# Designing a nanobody against ribosomal RNA large subunit methyltransferase H

The target, from Cyanobacteriota: MQGVKARIIAVGKIKKKWIAAGVNEYLKRLPRMEIQEIKDTGKEKEAEKILAMLKQYDNLIVLSEDGEMFDSIELSQLLNQEMAQDVVFAIGGQDGVSETLKQSARRVLSLSRLTFPHELARLILVEQIYRAQTIINHQSYHR

The starting nanobody binder, numbered sequentially along the chain: QVQLVESGGGLVQPGRSLRLSCAASGYLFKLARLAWYRQAPGKQRELVASINFLGGTDYADSVKGRFTISRDNGKNTVYLQMNSLKPEDTAVYYCNVGPGKYWGQGTQVTVSS

Structure prediction before any mutation:
């Protein structure tokens, strides 16, 4: 029973200790997840950096407030497909993501119709990936 | 600002080939994900093939082995080579730049004996 495999490329460091602790707790349960942080250098330079970190068959999924909504079952289906082992989530900084990055993505998704600070959005994404893993493995976390 | 013009559709017999082209204007073309979708009468638009900026491709199961997507960034053009055409491939084919953002007007492909 293998865990979900995915990468998160996120802009900036987590400054709030309680958010960092929360992210780390979920990462303990996601042994095949990687988070890569890049410097907050403006959304155009951030897009260039993120795109340079991708491999040919990576499936880039950009998180943006104007993206398509989804639920936890849909996320689990996305992560359970054979191509999902090459999934790369991108989360922007305070200024969001550029149009260049969104146009390169396989999908542009939104976590919520609500607006969250970028650090909290990172925690929410990690929790939702864990939830998707529990759905895939038929564990009783998701109700 | 992004304009997409499809060409190459037509009426062909089963087993024949067609090559669709989509010319795009826009300085972001080389970094964009490009795709072909199709829509048959009474059905929802479905993804046929896509290609990312690194040349990575993805195909619908119904067309794997028969269709090939390619891009020429020098000409700002994306292509769909369609071999071994079947009546089930009959549809309007649409060029797409960026996920769900820019669409062409479509080109009709009809496969009929």
């Amino acid at each position: 029973m293998q865990g979900v495999k995915a990468r998160i490329i996120a802009v900036g460091k987590i400054k709030k200790k309680w958010i960092a602790a929360g992210v780390n707790e979920y990462l303990k349960r996601l042994p095949r997840m990687e988070i890569q942080e890049i410097k907050d250098t403006g959304k155009e330079k951030e897009a260039e950096k993120i795109l340079a970190m991708l491999k040919q068959y990576d499936n880039l999924i950009v998180l943006s407030e104007d993206g398509e909504m989804f639920d936890s079952i849909e996320l689990s289906q996305l992560l359970n497909q054979e191509m999902a082992q090459d999934v790369v989530f991108a989360i922007g900084g305070q200024d969001g993501v550029s149009e260049t990055l969104k146009q390169s993505a396989r999908r542009v998704l939104s976590l919520s119709r609500l607006t969250f600070p970028h650090e909290l959005a990172r925690l929410i994404l990690v929790e939702q990936i864990y939830r998707a893993q529990t759905i895939i493995n038929h564990q009783s976390y998701h109700r | 600002q992004v304009q997409l013009v499809e060409s190459g559709g037509g009426l062909v017999q089963p087993g024949r080939s067609l090559r669709l082209s989509c010319a795009a204007s826009g300085y972001l073309f080389k970094l964009a994900r490009l795709a072909w979708y199709r829509q048959a009468p009474g059905k929802q638009r479905e993804l046929v093939a896509s290609i990312n900026f690194l040349g990575g491709t993805d195909y619908a199961d119904s067309v794997k082995g028969r269709f090939t997507i390619s891009r020429d960034n020098g000409k700002n053009t994306v292509y769909l080579q369609m071999n071994s055409l079947k009546p089930e491939d009959t549809a309007v084919y649409y060029c797409n730049v960026g996920p769900g953002k820019y669409w062409g007007q479509g080109t009709q492909v009809t496969v009929s004996s």

Every structure and outcome here is computed, and nothing rests on measured binding.

## A32Y and G56V

Q: Would the A32Y, G56V variant be expected to hurt the binder's grip on the target?

A: Yes, predicted binding is far weaker. The binder's Ala32 in CDR1 grazes target Gln103 and Ser104, while its Gly56 in CDR2 brushes Gln56 and Tyr57. With both enlarged, no reliable pose emerges. Crowding is plausible, though either edit could be responsible.

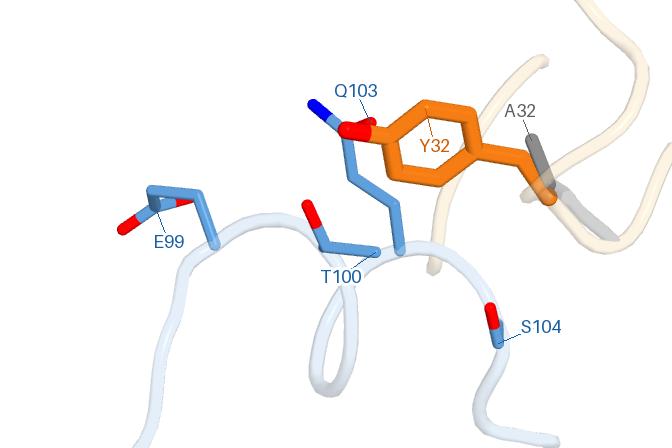
A32Y overlaid on the earlier pose near target Gln103 and Ser104, with the old side chain gray, the new one orange and target residues blue. These views use one predicted model apiece and draw its polar contacts as dashes; the description keeps to bonds found in a majority of the models.

## L31Y

Q: Does L31Y improve the modelled fit with the target?

A: Yes, predicted binding improves. In CDR1, Leu31 rests against target Thr100 and hydrogen-bonds through its backbone to Ser104. Tyrosine keeps both and also reaches target Leu51, probably because its longer, flat side chain covers more nonpolar surface. Although the binder's Phe53 loses contact with target Leu54, this variant becomes the current lead.

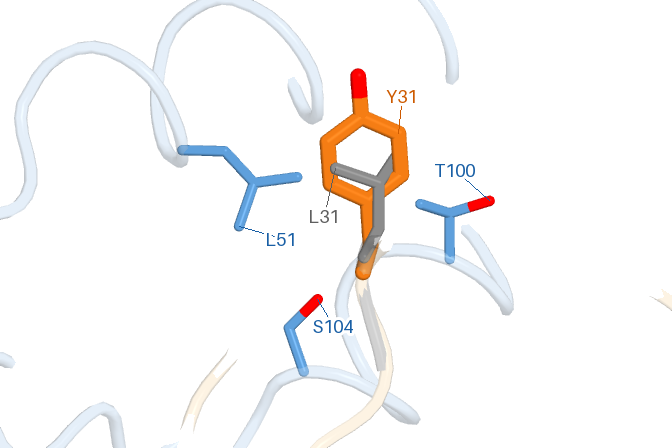
L31Y beside target Leu51, Thr100 and Ser104.

## Y31T and L54T

Q: Would the Y31T, L54T variant be a stronger or a weaker candidate?

A: Far weaker, by prediction, with no dependable pose. Besides Tyr31, this replaces the binder's Leu54 in CDR2, which lies against target Leu54, Lys55 and Gln56 and makes a backbone hydrogen bond to Gln56. Threonine is shorter and more polar than either, so it may leave both patches poorly covered.

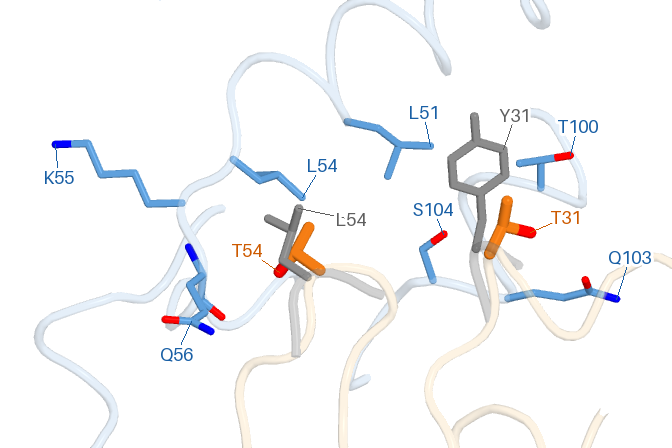
Y31T and L54T overlaid on the earlier pose near target Leu51, Leu54, Gln56 and Thr100.

## P99F

Q: What does P99F do to the binder's predicted affinity?

A: It lowers it sharply. Pro99 in CDR3 nestles against target Gln103, Ala105, Arg106 and Arg107, whereas the phenylalanine variant cannot be placed with confidence. The large ring may not fit there, and losing proline's rigidity could also unsettle the loop.

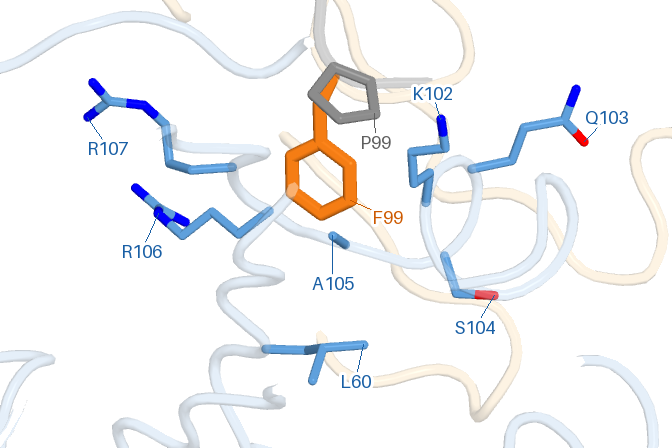
P99F overlaid on the earlier pose near target Gln103, Ala105, Arg106 and Arg107.

## T57S, P99S, K101Y and Y102E

Q: Is the T57S, P99S, K101Y, Y102E variant predicted to outperform the current lead?

A: No, it is expected to underperform. Ser99 trades proline's packing for hydrogen bonds to the backbone of target Ala105 and Arg106. Tyr101 gives up lysine's salt bridge to target Glu99, and Glu102 loses a faint contact with Gln103. Binder position 57 skims target Tyr57 either way. The new hydrogen bonds apparently fail to repay the combined losses.

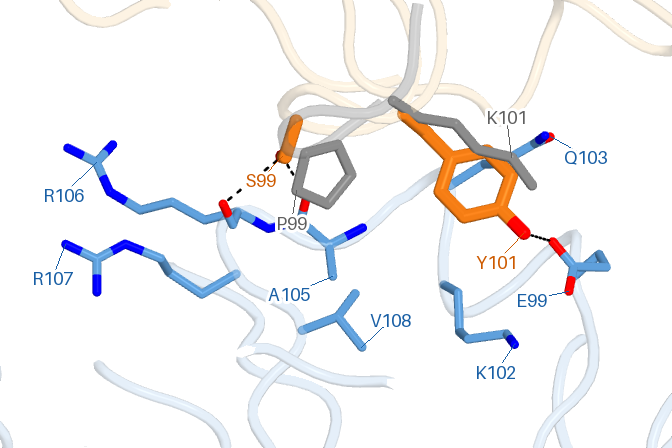
P99S and K101Y near target Glu99, Ala105 and Arg106.

## L54Y

Q: Would L54Y be expected to loosen the binder's hold?

A: Yes, modelled binding weakens greatly. This edit alone leaves the binder without a convincing pose. Leucine's compact, branched shape seems to suit the target's Leu54 to Gln56 stretch better than a long aromatic side chain with a polar tip.

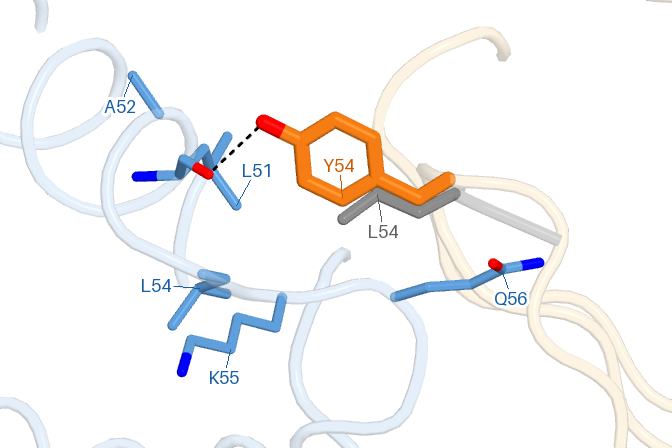
L54Y near target Leu54, Lys55 and Gln56.

## F53L and L54F

Q: Do F53L and L54F make the modelled interface more complementary?

A: No, predicted binding is much worse. Leu53 still meets target Leu51, as phenylalanine does. Phe54 keeps target Leu54 and Gln56 but loses Lys55 and the backbone hydrogen bond, and the binder's Tyr31 slips off Leu51. A ring at 54 may displace the loop, though F53L could share the blame.

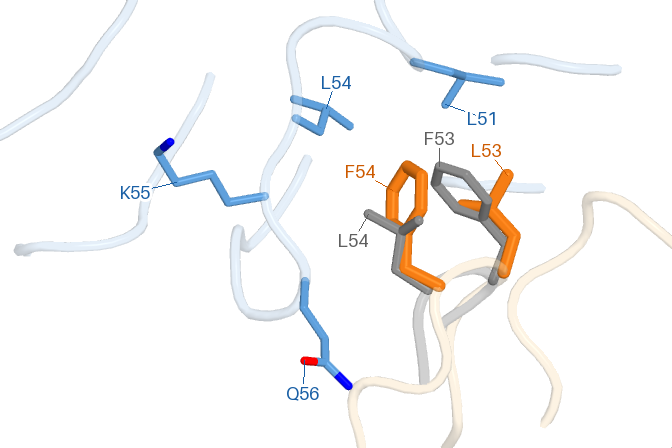
F53L and L54F beside target Leu51, Leu54, Lys55 and Gln56.

## A32R and Y102W

Q: Do A32R and Y102W make for a stronger or a weaker candidate?

A: Much weaker, the prediction suggests. The binder's Ala32 and Tyr102 both sit at the edge of target Gln103, and enlarging them together yields no trustworthy pose. Space around that glutamine may be limited, but the two effects cannot be separated.

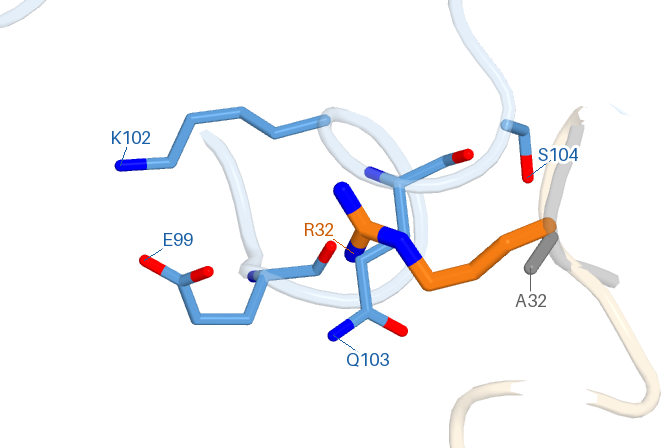
A32R overlaid on the earlier pose near target Gln103 and Ser104.

## R33A, F53M, L54D and G98R

Q: How do R33A, F53M, L54D and G98R affect computed affinity?

A: It falls steeply, and no settled pose remains. Alanine removes the side chain that Arg33 lays against target Arg106, and methionine replaces the ring on target Leu51. Aspartate puts a charge on a partly nonpolar patch, while Arg98 adds bulk near target Gln103. Any of these could contribute.

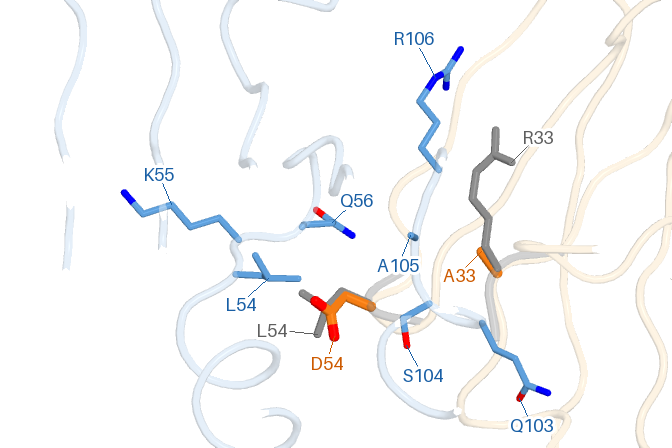
R33A and L54D overlaid on the earlier pose near target Leu54, Gln56 and Arg106.

## G56R and G98D

Q: Should the G56R, G98D variant beat the current lead in modelled binding?

A: No, it is predicted to fall far behind, with no credible pose. The binder's Gly56 lightly meets target Gln56 and Tyr57, and its Gly98 lies by Gln103. Replacing glycines with charged residues can crowd an interface or strain a loop, but this pair does not reveal which site objects.

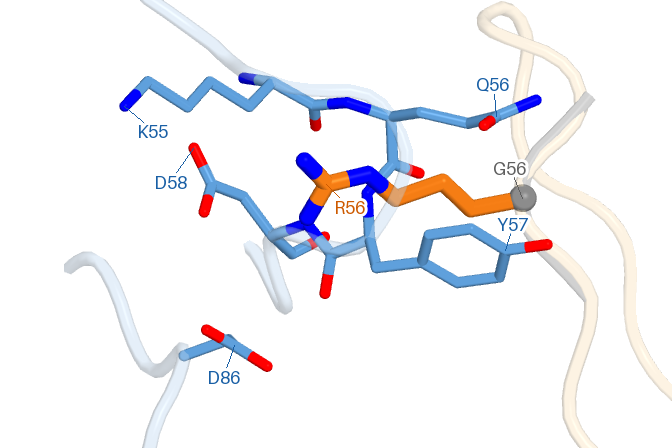
G56R overlaid on the earlier pose near target Gln56, Tyr57 and Asp58.

## A32H

Q: Is A32H likely to harm the binder's modelled grip?

A: Yes, predicted binding drops a long way. Histidine turns alanine's glancing contact into packing and a hydrogen bond with target Gln103, but the binder's Pro99 loses Arg106 and Arg107. Bulk at 32 seems to push CDR3 out of place, which would also fit the tyrosine and arginine variants. A local gain can cost more elsewhere.

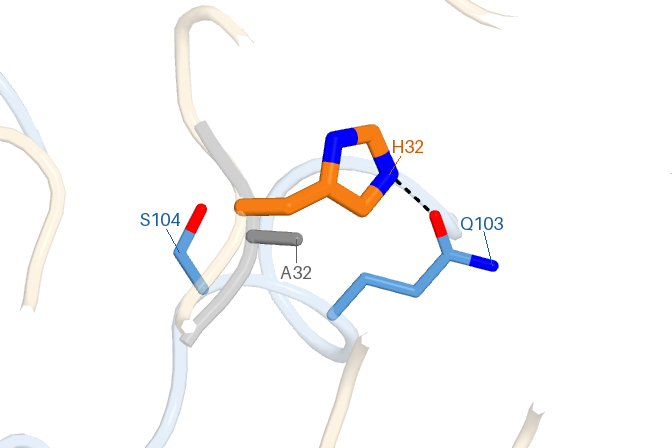
A32H beside target Gln103 and Ser104.

## Y31L, R33Y, T57A and K101S

Q: Do Y31L, R33Y, T57A and K101S improve the computed fit?

A: No, predicted binding worsens greatly, and the pose is uncertain. The variant removes the tyrosine that reaches target Leu51 and the lysine that pairs with Glu99. It also changes Arg33, beside target Arg106, and the peripheral Thr57. Losing the first two anchors could explain the result, which says little about the other edits.

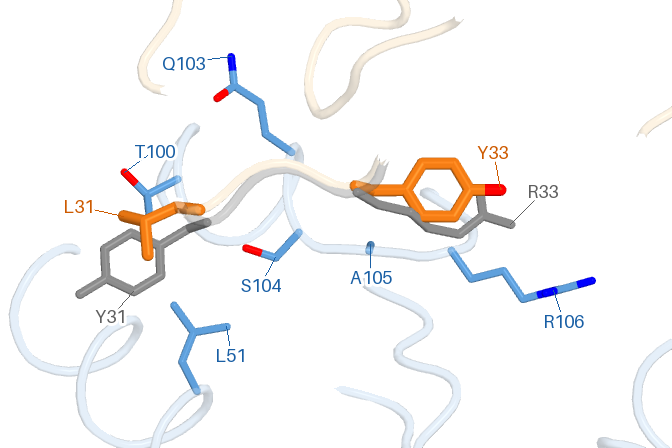
R33Y and Y31L overlaid on the earlier pose near target Leu51, Thr100 and Arg106.

## Y27F, A32G, R33Y and G56R

Q: Would the Y27F, A32G, R33Y, G56R variant be a stronger or a weaker candidate?

A: Stronger, according to the prediction, and it becomes the current lead. Tyr33 keeps the backbone-to-backbone hydrogen bond with target Gln103 and spreads across Ser104, Ala105 and Arg106, without placing a positive charge next to Arg106. Arg56 brings its own charge near that residue, but it lies along target Gln56 and Tyr57 and hydrogen-bonds to Asn59 and the Tyr57 backbone. Phe27 and Gly32 only graze Gln103.

Elsewhere, the binder's Phe53 takes over target Leu54 from its neighbor Leu54, Pro99 loses Gln103 and Ala105, and Lys101 nears the like-charged target Lys102. No single edit can claim the gain. R33Y and G56R both appeared in much poorer variants, so their company evidently matters.

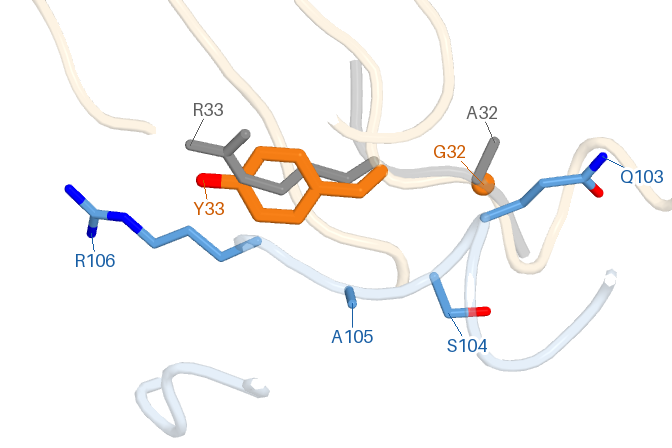
R33Y and A32G beside target Gln103, Ser104, Ala105 and Arg106.

## L28T and T57A

Q: What do L28T and T57A do to predicted affinity?

A: They raise it, and both carry forward into the current lead. Binder position 28 skims target Thr100 before and after, and position 57 has no lasting contact in either form. Arg56 even loses its hydrogen bond to target Asn59. The contacts do not explain this gain.

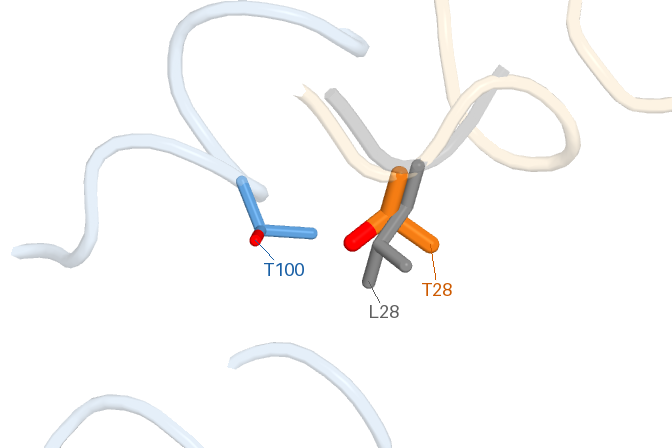
L28T near target Thr100.

## N52T and K101S

Q: Is the N52T, K101S variant expected to outdo the current lead?

A: No, it underperforms in the prediction. The binder's Asn52 hydrogen-bonds to the backbone of target Gln56, and Lys101 now forms salt bridges with Asp66 and Glu99. Neither shorter replacement holds a contact. The binder's Leu54 also loses its hydrogen bond to Gln56, and Tyr102 comes off Gln103. These losses probably outweigh any relief of repulsion from target Lys102.

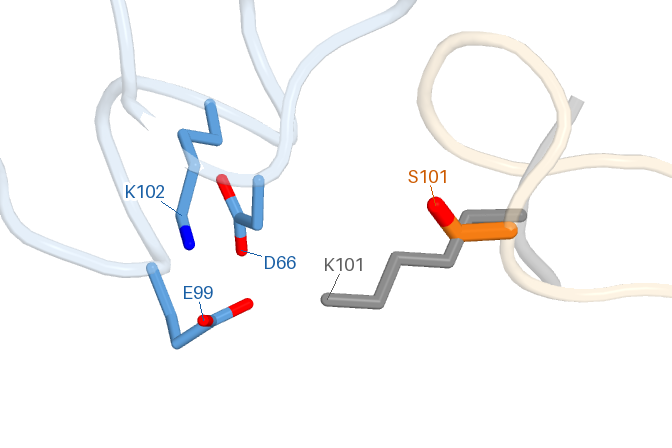
K101S near target Asp66, Glu99 and Lys102.

## F53I

Q: Would F53I hurt the binder's predicted hold on the target?

A: Yes, it is expected to weaken binding. Phe53 spans target Leu51 and Leu54, whereas isoleucine keeps Leu51 and swaps Leu54 for Ser104. The binder's Arg56 regains its hydrogen bond to Asn59 but comes close to the like-charged Arg106. The broad ring seems the better cover for the leucine pair.

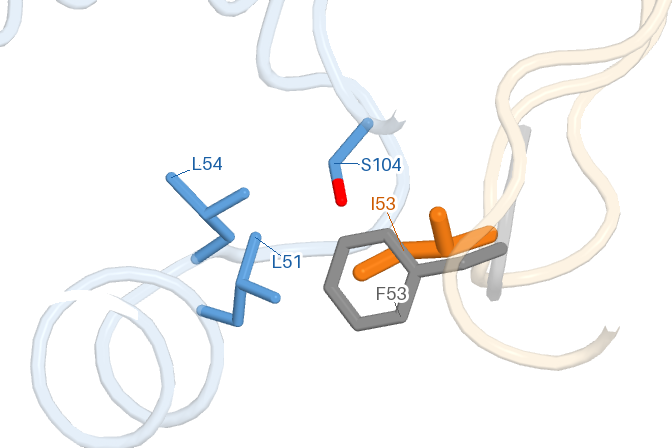
F53I beside target Leu51, Leu54 and Ser104.

## P99A

Q: Does P99A improve complementarity in the model?

A: No, predicted binding is about the same, so the current lead stays. Pro99 now touches target Ala105 through Val108, while alanine keeps only Arg107. The contacts do not explain why so little changes, but this position appears to tolerate a smaller side chain.

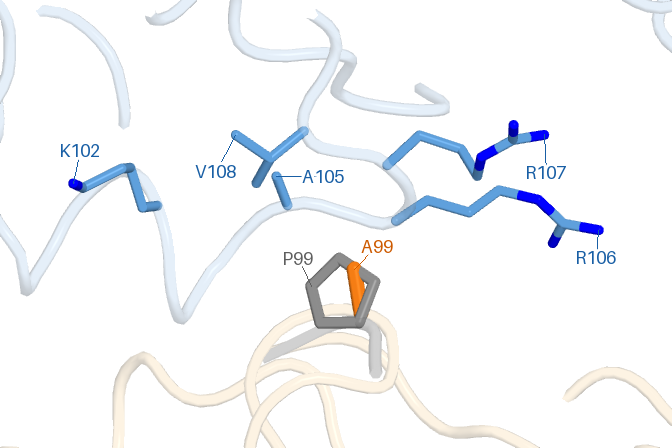
P99A near target Ala105, Arg106, Arg107 and Val108.

## What this target wants from a binder

The best design overall carries Y27F, L28T, L31Y, A32G, R33Y, G56R and T57A. It has a confidently modelled interface and is predicted to bind far better than the starting nanobody.

Its sequence: QVQLVESGGGLVQPGRSLRLSCAASGFTFKYGYLAWYRQAPGKQRELVASINFLGRADYADSVKGRFTISRDNGKNTVYLQMNSLKPEDTAVYYCNVGPGKYWGQGTQVTVSS

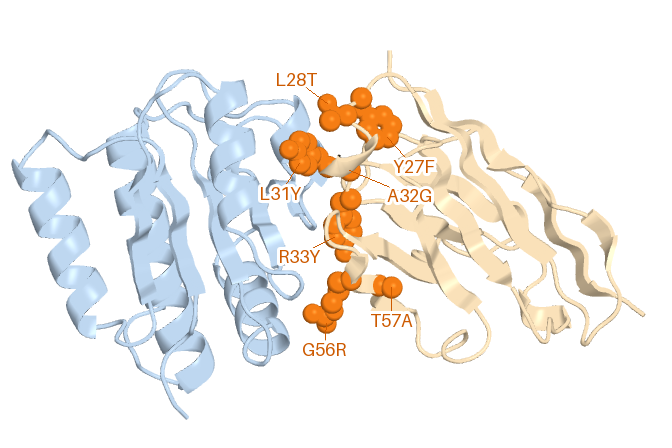
The final complex, with the target pale blue, the binder pale orange and side chains that differ from the start as orange spheres.

The predictions favor aromatic cover on the target's helices: Tyr31 on Leu51 and Thr100, and Phe53 on Leu51 and Leu54. Both are supported by single edits. Tyr33 across target Ser104 to Arg106 and Arg56 along Gln56 and Tyr57 extend the interface, though their benefit is seen only in combination.

They also favor keeping the binder's Leu54 and Asn52, which hold target Gln56, along with the backbone hydrogen bonds from positions 31 and 33 to Ser104 and Gln103. In CDR3, the preferred arrangement is a compact proline or alanine at 99, a positive Lys101 facing target Asp66 and Glu99, and Tyr102 against Gln103.

The models argue against bulk at binder positions 32 and 99, a ring at 54 and a smaller aliphatic residue at 53. Replacing Gly98 or Lys101 also looks risky, although those changes never appear alone.